# Side-chain replacements in a nanobody directed at phosphoglucosamine mutase

The target was phosphoglucosamine mutase from *Thermosulfurimonas dismutans*.

Target sequence: MSVPQVLKNVKVKVKKPLDEIEGLSEKVRSIKEMLGDKGRILVRPSGTEPKYRVMVEGEDRGFIEELAEEVADFIKQRLC

Starting nanobody, numbered sequentially along the chain: QVQLVETGGGLVQAGGSLRLSCAASGRTLSIVIMAWFRQAPGTEREFVALILSRGYTKYADSVKGRFVISRDNDKNMAYLQMNSLKSEDTAIYYCGARYLDDTNFTEENRFMAYWGQGTQVTVSS

Computed backbone of the complex, before any changes:
Amino acid sequence: MSVPQVLKNVKVKVKKPLDEIEGLSEKVRSIKEMLGDKGRILVRPSGTEPKYRVMVEGEDRGFIEELAEEVADFIKQRLC
Amino acid sequence: QVQLVETGGGLVQAGGSLRLSCAASGRTLSIVIMAWFRQAPGTEREFVALILSRGYTKYADSVKGRFVISRDNDKNMAYLQMNSLKSEDTAIYYCGARYLDDTNFTEENRFMAYWGQGTQVTVSS
């Protein structure tokens, strides 16, 4: 059983711990609440590259695509 | 402080059309979800349609193909064009909104953070 999943890779100039990206935790929490039990969001730094990976999973591909793009743009604006 | 005001409700014959408007004030709506819900007497509020700031839309099955949601981000407006109206569309229609960068959720408003007062739509046969 698969549910729709969207993955965004966000290239940045400077990598920070996730909890040091101002506003990110609030936005991720808001999205978790919105998705409820029907989806999930995961944001992680890439291993060695200056990148972050944003994954959003949920029933509605268009909905989760917009959420993933919002988070990706937020990280880009903060770290580029 | 966000306020939502619905207009455009009224009495219409079955098969007719109405256009609802929702004006938002207080904050920009550039990152908010806007949605329409409706409630008939003795029922729970039900989802009608939503639109995200980048243009994604979703509709309840009962209105798909008949209703069209749109928004004008520059004017902080959302619209619901209701065509081919049926008696079962009779309800109070509420505009709702949510800001994605705002964590002001209460236990009661998990999906929509703000609601308008509603506008009555009555479809006569």

None of these binders was made or assayed, so all structures and binding effects are computed predictions.

## K58N + L100P

Predicted affinity for K58N + L100P was severely compromised. In the starting design, binder K58 formed a salt bridge with target D60, and binder L100 lay against target E70. The mutant could not be placed reliably on the target. Either the lost charge or a proline constraining the CDR3 loop may have been responsible. The starting design remained the reference.

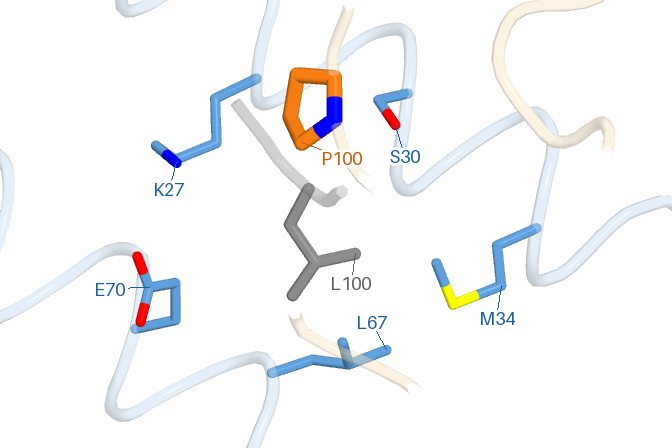
L100P laid onto the reference pose, with the old side chain gray, the new one orange and target residues, including M34 and E70, blue. These views use one predicted model apiece and draw its polar contacts as dashes; the text counts only contacts that most of the models share.

## L100F

Modelled binding to the target under L100F was impaired. The leucine had rested on target E70, whereas phenylalanine gave no dependable binding geometry. Both are hydrophobic, so size or shape probably mattered here. Leucine was retained.

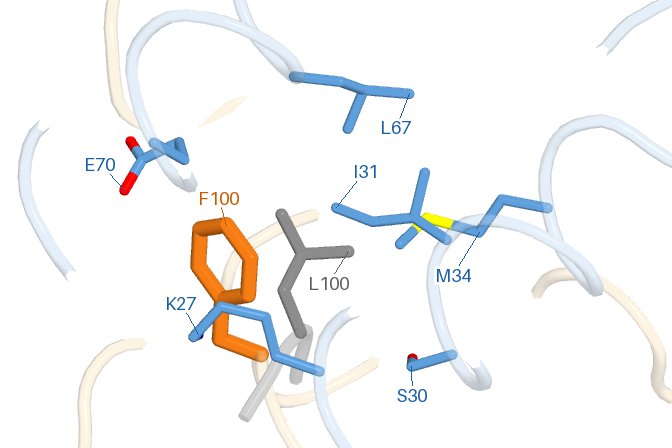
L100F near target K27, I31, L67 and E70.

## L52K + L100H

The L52K + L100H mutant was dropped, with far weaker predicted binding. Binder L52 in CDR2 had contacted target F63 and E66, and binder L100 had met target E70. The new contacts were uncertain, but polar groups may have been costly to bury where leucines had fitted.

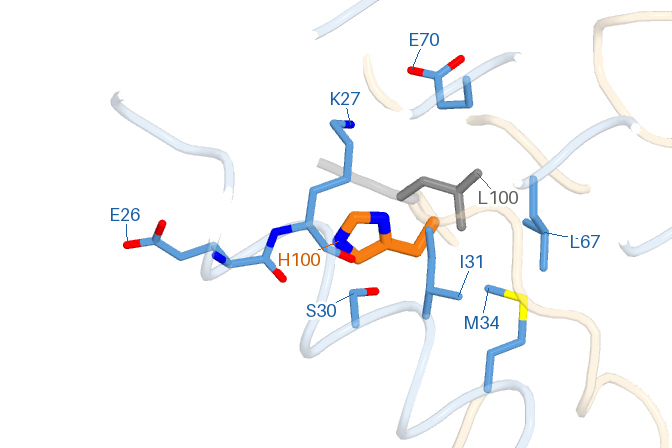
L100H laid onto the reference pose near target I31, M34, L67 and E70.

## R110I

Expected affinity fell sharply with R110I, which was discarded. Binder R110 in CDR3 had only grazed target E33 and G36, yet the mutant had no convincing placement. Such light contacts did not explain so large a loss.

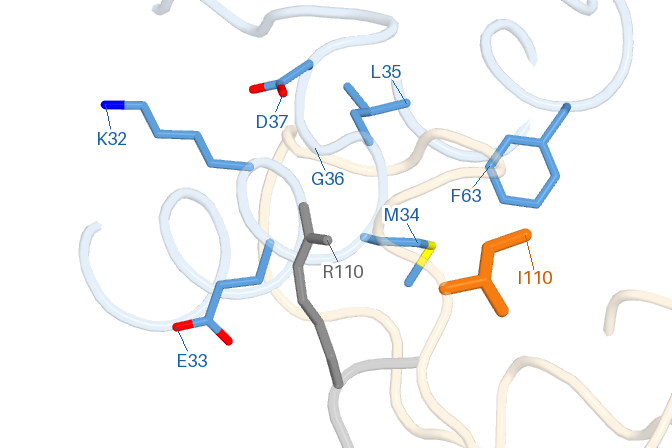
R110I superimposed on the reference pose beside target E33 and G36.

## S53R

Predicted binding under S53R was improved. The CDR2 serine had scarcely reached target E66, while arginine formed a salt bridge with target E70. A long, positive side chain appeared to suit this acidic helix. Elsewhere, binder D101 gained contact with target E26, and binder K58 lost its salt bridge to target D60. This mutant became the reference.

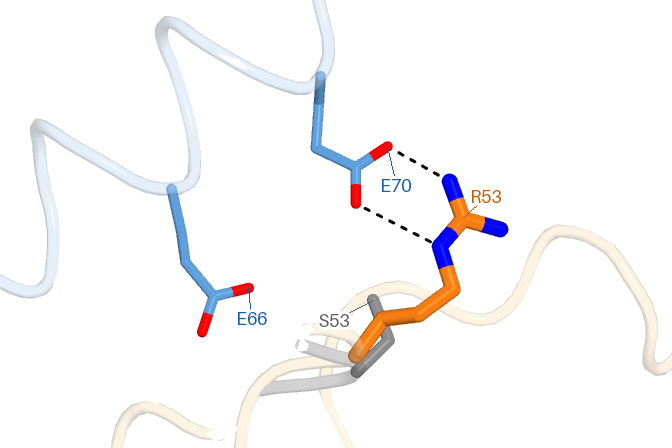
S53R with target E66 and E70.

## R54I + F111W

The R54I + F111W mutant was rejected, as it was predicted to bind much more weakly. Binder R54 had lain along target E66 and E69 and formed salt bridges with target E70 and D73. Binder F111 had rested on target M34. No reliable complex emerged, and the effect of removing the charge could not be separated from that of enlarging the ring.

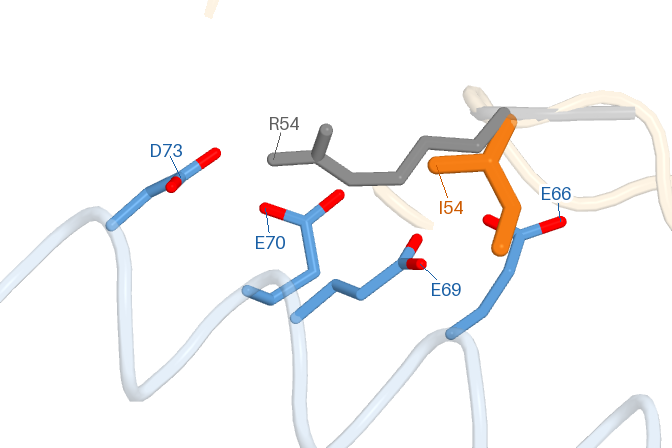
R54I laid onto the reference pose with target E66, E69, E70 and D73.

## D101R + T103K

Computed affinity for D101R + T103K was greatly reduced, and the reference stood. Binder D101 had touched target E26 and paired with target K27, while binder T103 had lain against target R29, S30 and E33. The mutant's position was unresolved, but the target's K27 and R29 may have repelled the new positive charges.

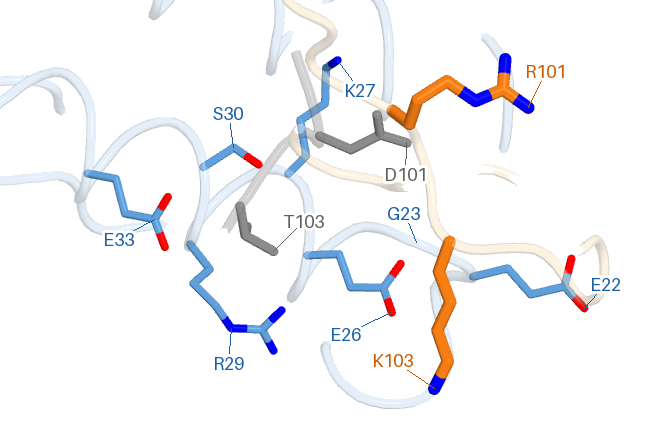
D101R + T103K near target E26, K27, R29, S30 and E33.

## L52F + L100I + F105Y

Modelled binding under L52F + L100I + F105Y was badly impaired, so none was kept. Binder L52 had contacted target F63 and E66. Binder L100 had fitted against target K27, I31 and E70, and binder F105 had brushed target E33. The mutant yielded no trustworthy complex. Its chemistry was broadly conserved, which suggested a problem of shape at one or more positions.

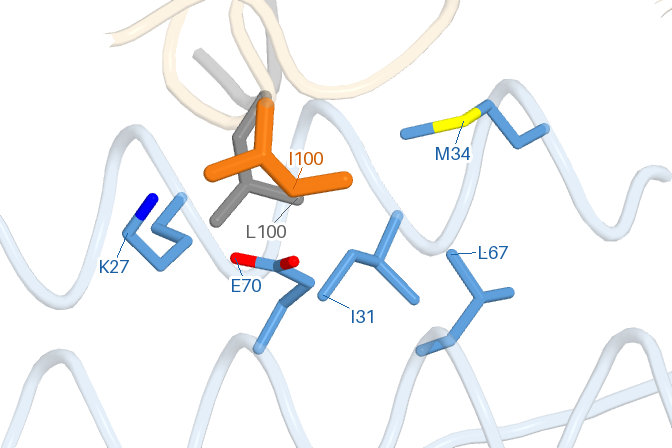
L100I among target K27, I31, M34, L67 and E70.

## R53K + Y56R + T103Q

The R53K + Y56R + T103Q mutant was set aside for far poorer predicted binding. Binder R53 had paired with target E70, and binder T103 had contacted the target helix around S30. Binder Y56 had hydrogen-bonded to target D60 and covered target G62 and F63. With the new geometry uncertain, the loss could not be traced to any one replacement.

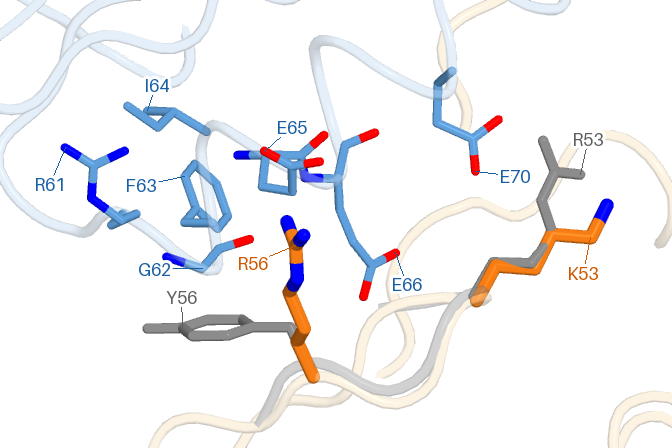
R53K + Y56R laid onto the reference pose near target G62, F63, E66 and E70.

## R54Q

Predicted affinity for R54Q was severely compromised, and arginine stayed. Glutamine can form hydrogen bonds but cannot reproduce the arginine's salt bridges to target E70 and D73, and the mutant found no well-defined placement. Together with the earlier isoleucine mutant, this single replacement suggested that binder position 54 needed a positive charge.

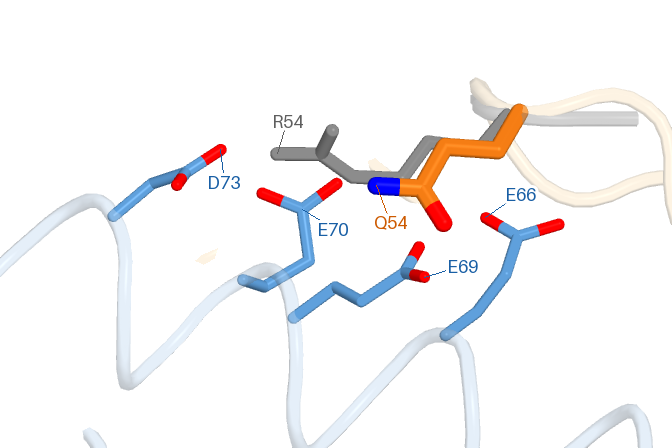
R54Q superimposed on the reference pose with target E66, E69, E70 and D73.

## Y56S + M112I

Binding under Y56S + M112I was predicted to improve. Binder S56 gave up the tyrosine's hydrogen bond to target D60, but made new ones to target E66 and the backbone of target G62. Binder residue 112 made no persistent target contact before or after.

The nanobody also shifted, bringing its I33 against target M34 and its L50 against target M34 and F63. Binder R53 and R54 lost their salt bridges to target E70. The smaller serine may have let the hydrophobic surfaces meet, although neither replacement was examined alone. Both entered the reference.

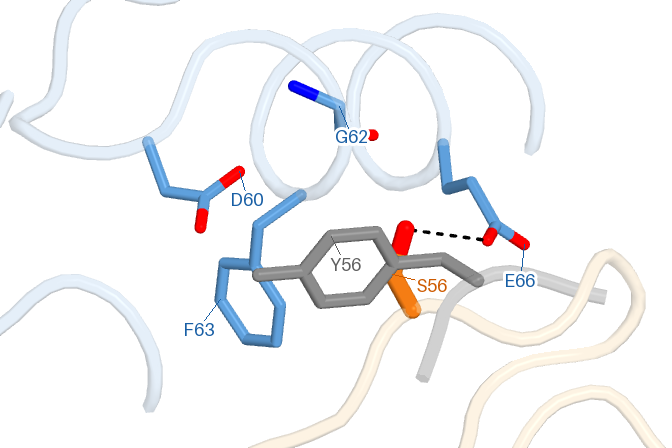
Y56S with target D60, G62, F63 and E66.

## V32T + R54K

The V32T + R54K mutant was kept as the new reference, with better predicted binding. In CDR1, threonine preserved the valine's packing against target E70 and added a hydrogen bond to it, as suits a residue of similar shape bearing a hydroxyl. Lysine retained the arginine's backbone hydrogen bond to target E66 and its salt bridge, by then with target E69. Binder L52 also gained contact with target L67. The result was consistent with a need for charge at binder position 54, but did not isolate the source of the gain.

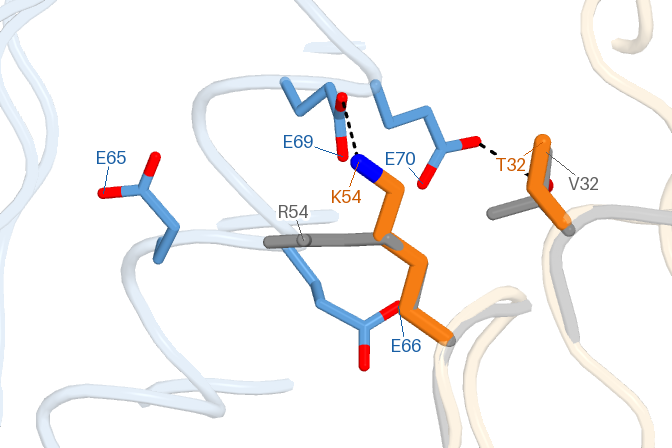
V32T + R54K beside target E66, E69 and E70.

## K58W + L100D

Expected affinity for K58W + L100D dropped steeply, and the pair was discarded. Tryptophan contacted target K38 and F63 but lacked the lysine's hydrogen bond to the backbone of target M34. Binder L100 had lain against target D73 and F74, whereas aspartate held no lasting contact, perhaps because nearby target acids repelled it.

New contacts included a salt bridge from binder D61 to target K38. However, binder T32 and G55 lost their hydrogen bonds to target E70 and E66, respectively, and binder R53 lost its salt bridge to target D73.

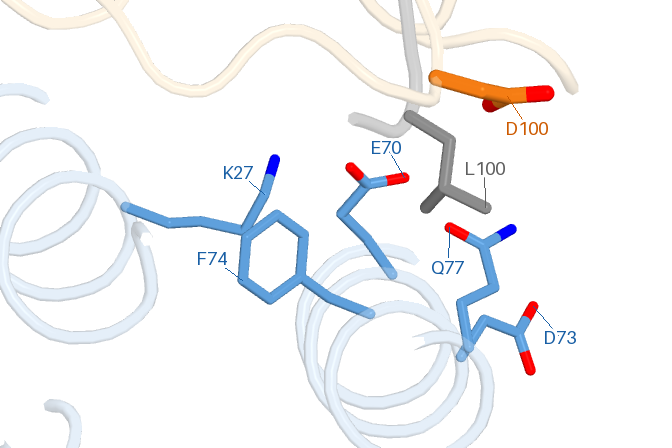
L100D near target K27, E70, D73 and F74.

## L29S + I33V + T106D

Computed binding under L29S + I33V + T106D was improved, and all three passed into the reference. Binder L29 had only skimmed target Q77, and serine made no stable contact. Binder V33 met target M34 as isoleucine had, while binder position 106 had no regular partner in either form. The contacts did not account for the gain.

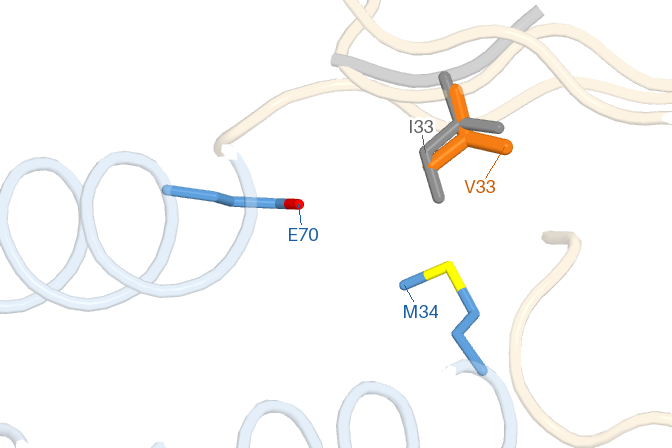
I33V with target M34 and E70.

## G55W + K58T + L100G

The G55W + K58T + L100G mutant was dropped, with much weaker binding expected. Binder G55 had made a backbone hydrogen bond to target E66, and binder K58 had engaged target M34 and F63. Binder L100 had covered target E70, D73 and F74. The mutant could not be positioned with confidence. Tryptophan may have distorted CDR2, while glycine would have removed packing and might have loosened CDR3.

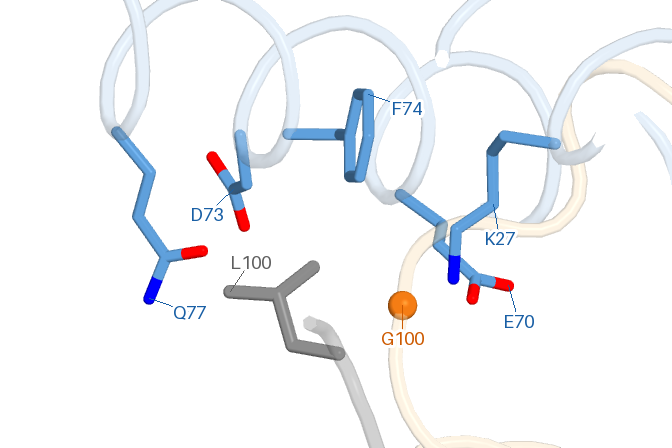
L100G laid onto the reference pose near target E70, D73 and F74.

## T57M

Predicted affinity for T57M was essentially unaltered. Threonine and methionine both made only glancing contact with target F63, suggesting that this CDR2 side chain contributed little. The reference kept its threonine.

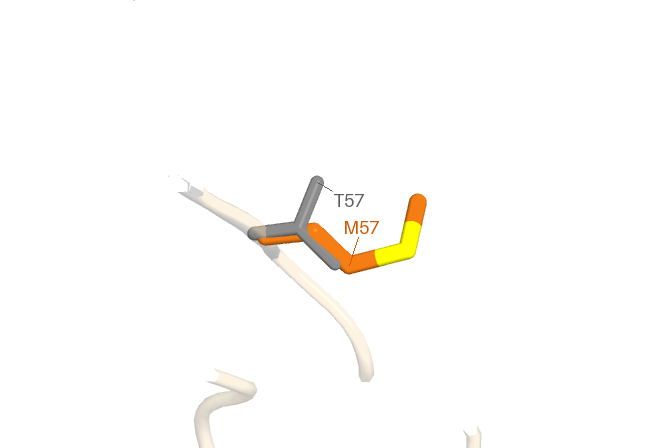
T57M, with no target residue close enough to be drawn.

## L52M + D101H

Modelled binding under L52M + D101H was impaired, and neither was adopted. Methionine met the same target residues as leucine: F63, E66 and L67. Histidine, like aspartate, stayed at the fringe of target F74, Q77 and R78. Binder R53 lost its salt bridge to target D73, so the cost may have been indirect.

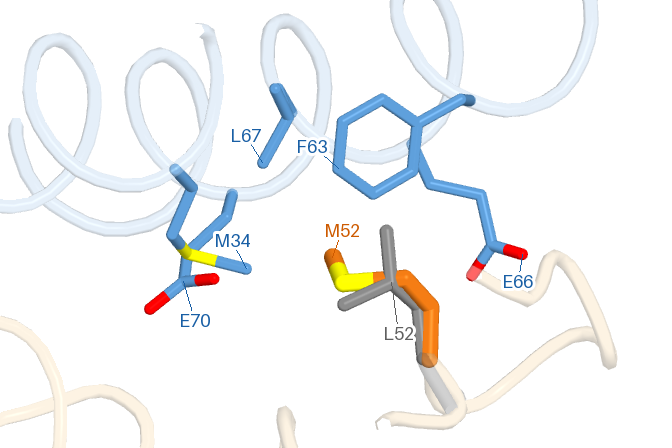
L52M beside target F63, E66 and L67.

## D101N + F111H

The D101N + F111H mutant was rejected for a large loss of predicted binding. Asparagine gained hydrogen bonds to target Q77 and R78. Histidine kept the phenylalanine's contact with target S30 but not that with target M34. Binder V33 also parted from target M34, and binder T32 and R98 lost hydrogen bonds to target E70 and S30, respectively. New bonds at the edge apparently could not offset these more central losses.

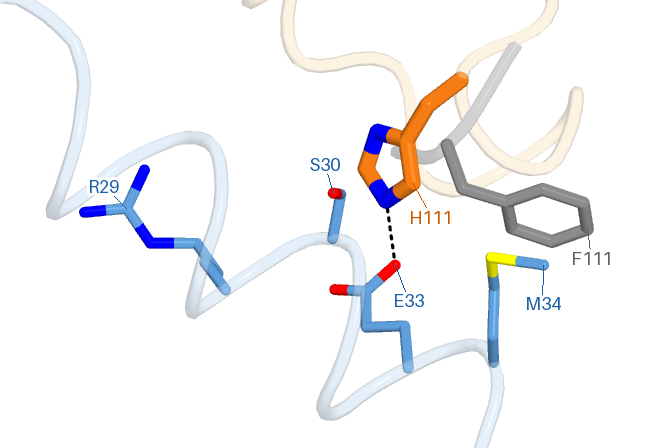
F111H near target R29, S30, E33 and M34.

## The resulting design and what the target favors

The best design carried L29S + V32T + I33V + S53R + R54K + Y56S + T106D + M112I. It was predicted to bind far better than the starting nanobody, and its interface was modelled with confidence.

Final sequence: QVQLVETGGGLVQAGGSLRLSCAASGRTSSITVMAWFRQAPGTEREFVALILRKGSTKYADSVKGRFVISRDNDKNMAYLQMNSLKSEDTAIYYCGARYLDDTNFDEENRFIAYWGQGTQVTVSS

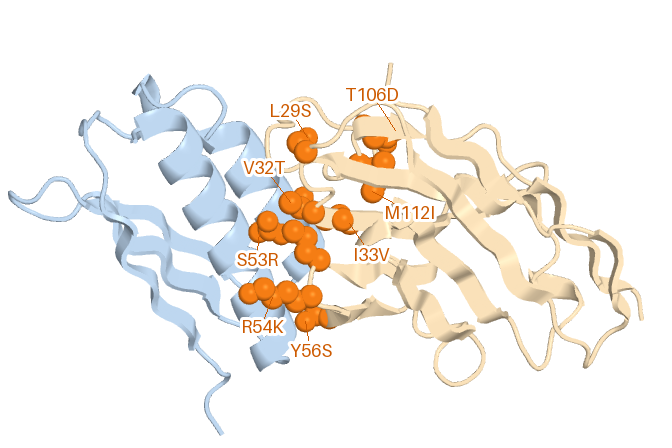
The whole final complex, with the target pale blue, the binder pale orange and side chains that differ from the start as orange spheres.

The predictions favored positive side chains facing the target's acidic helix, with binder R53 paired to target D73 and binder K54 to target E69. Small residues supplied hydrogen bonds along the same helix: binder T32 to target E70, and binder S56 and the CDR2 backbone at positions 53 to 56 to target E66.

They also favored hydrophobic cover for target M34, F63 and L67, provided by the binder's aliphatic V33, L50 and L52 and aromatic F111. In CDR3, binder L100 lay against target E70, D73 and F74, and binder R98 linked target S30 and E70.

The predictions argued against neutralizing binder position 54, putting phenylalanine at 100, or exchanging R110 for isoleucine. Every mutant that replaced binder L52, L100, K58, D101 or F111 fared worse, although nearly all carried other changes that could have shared the blame. Added contacts at the rim were not favored when they came with losses at target M34 or along the acidic helix.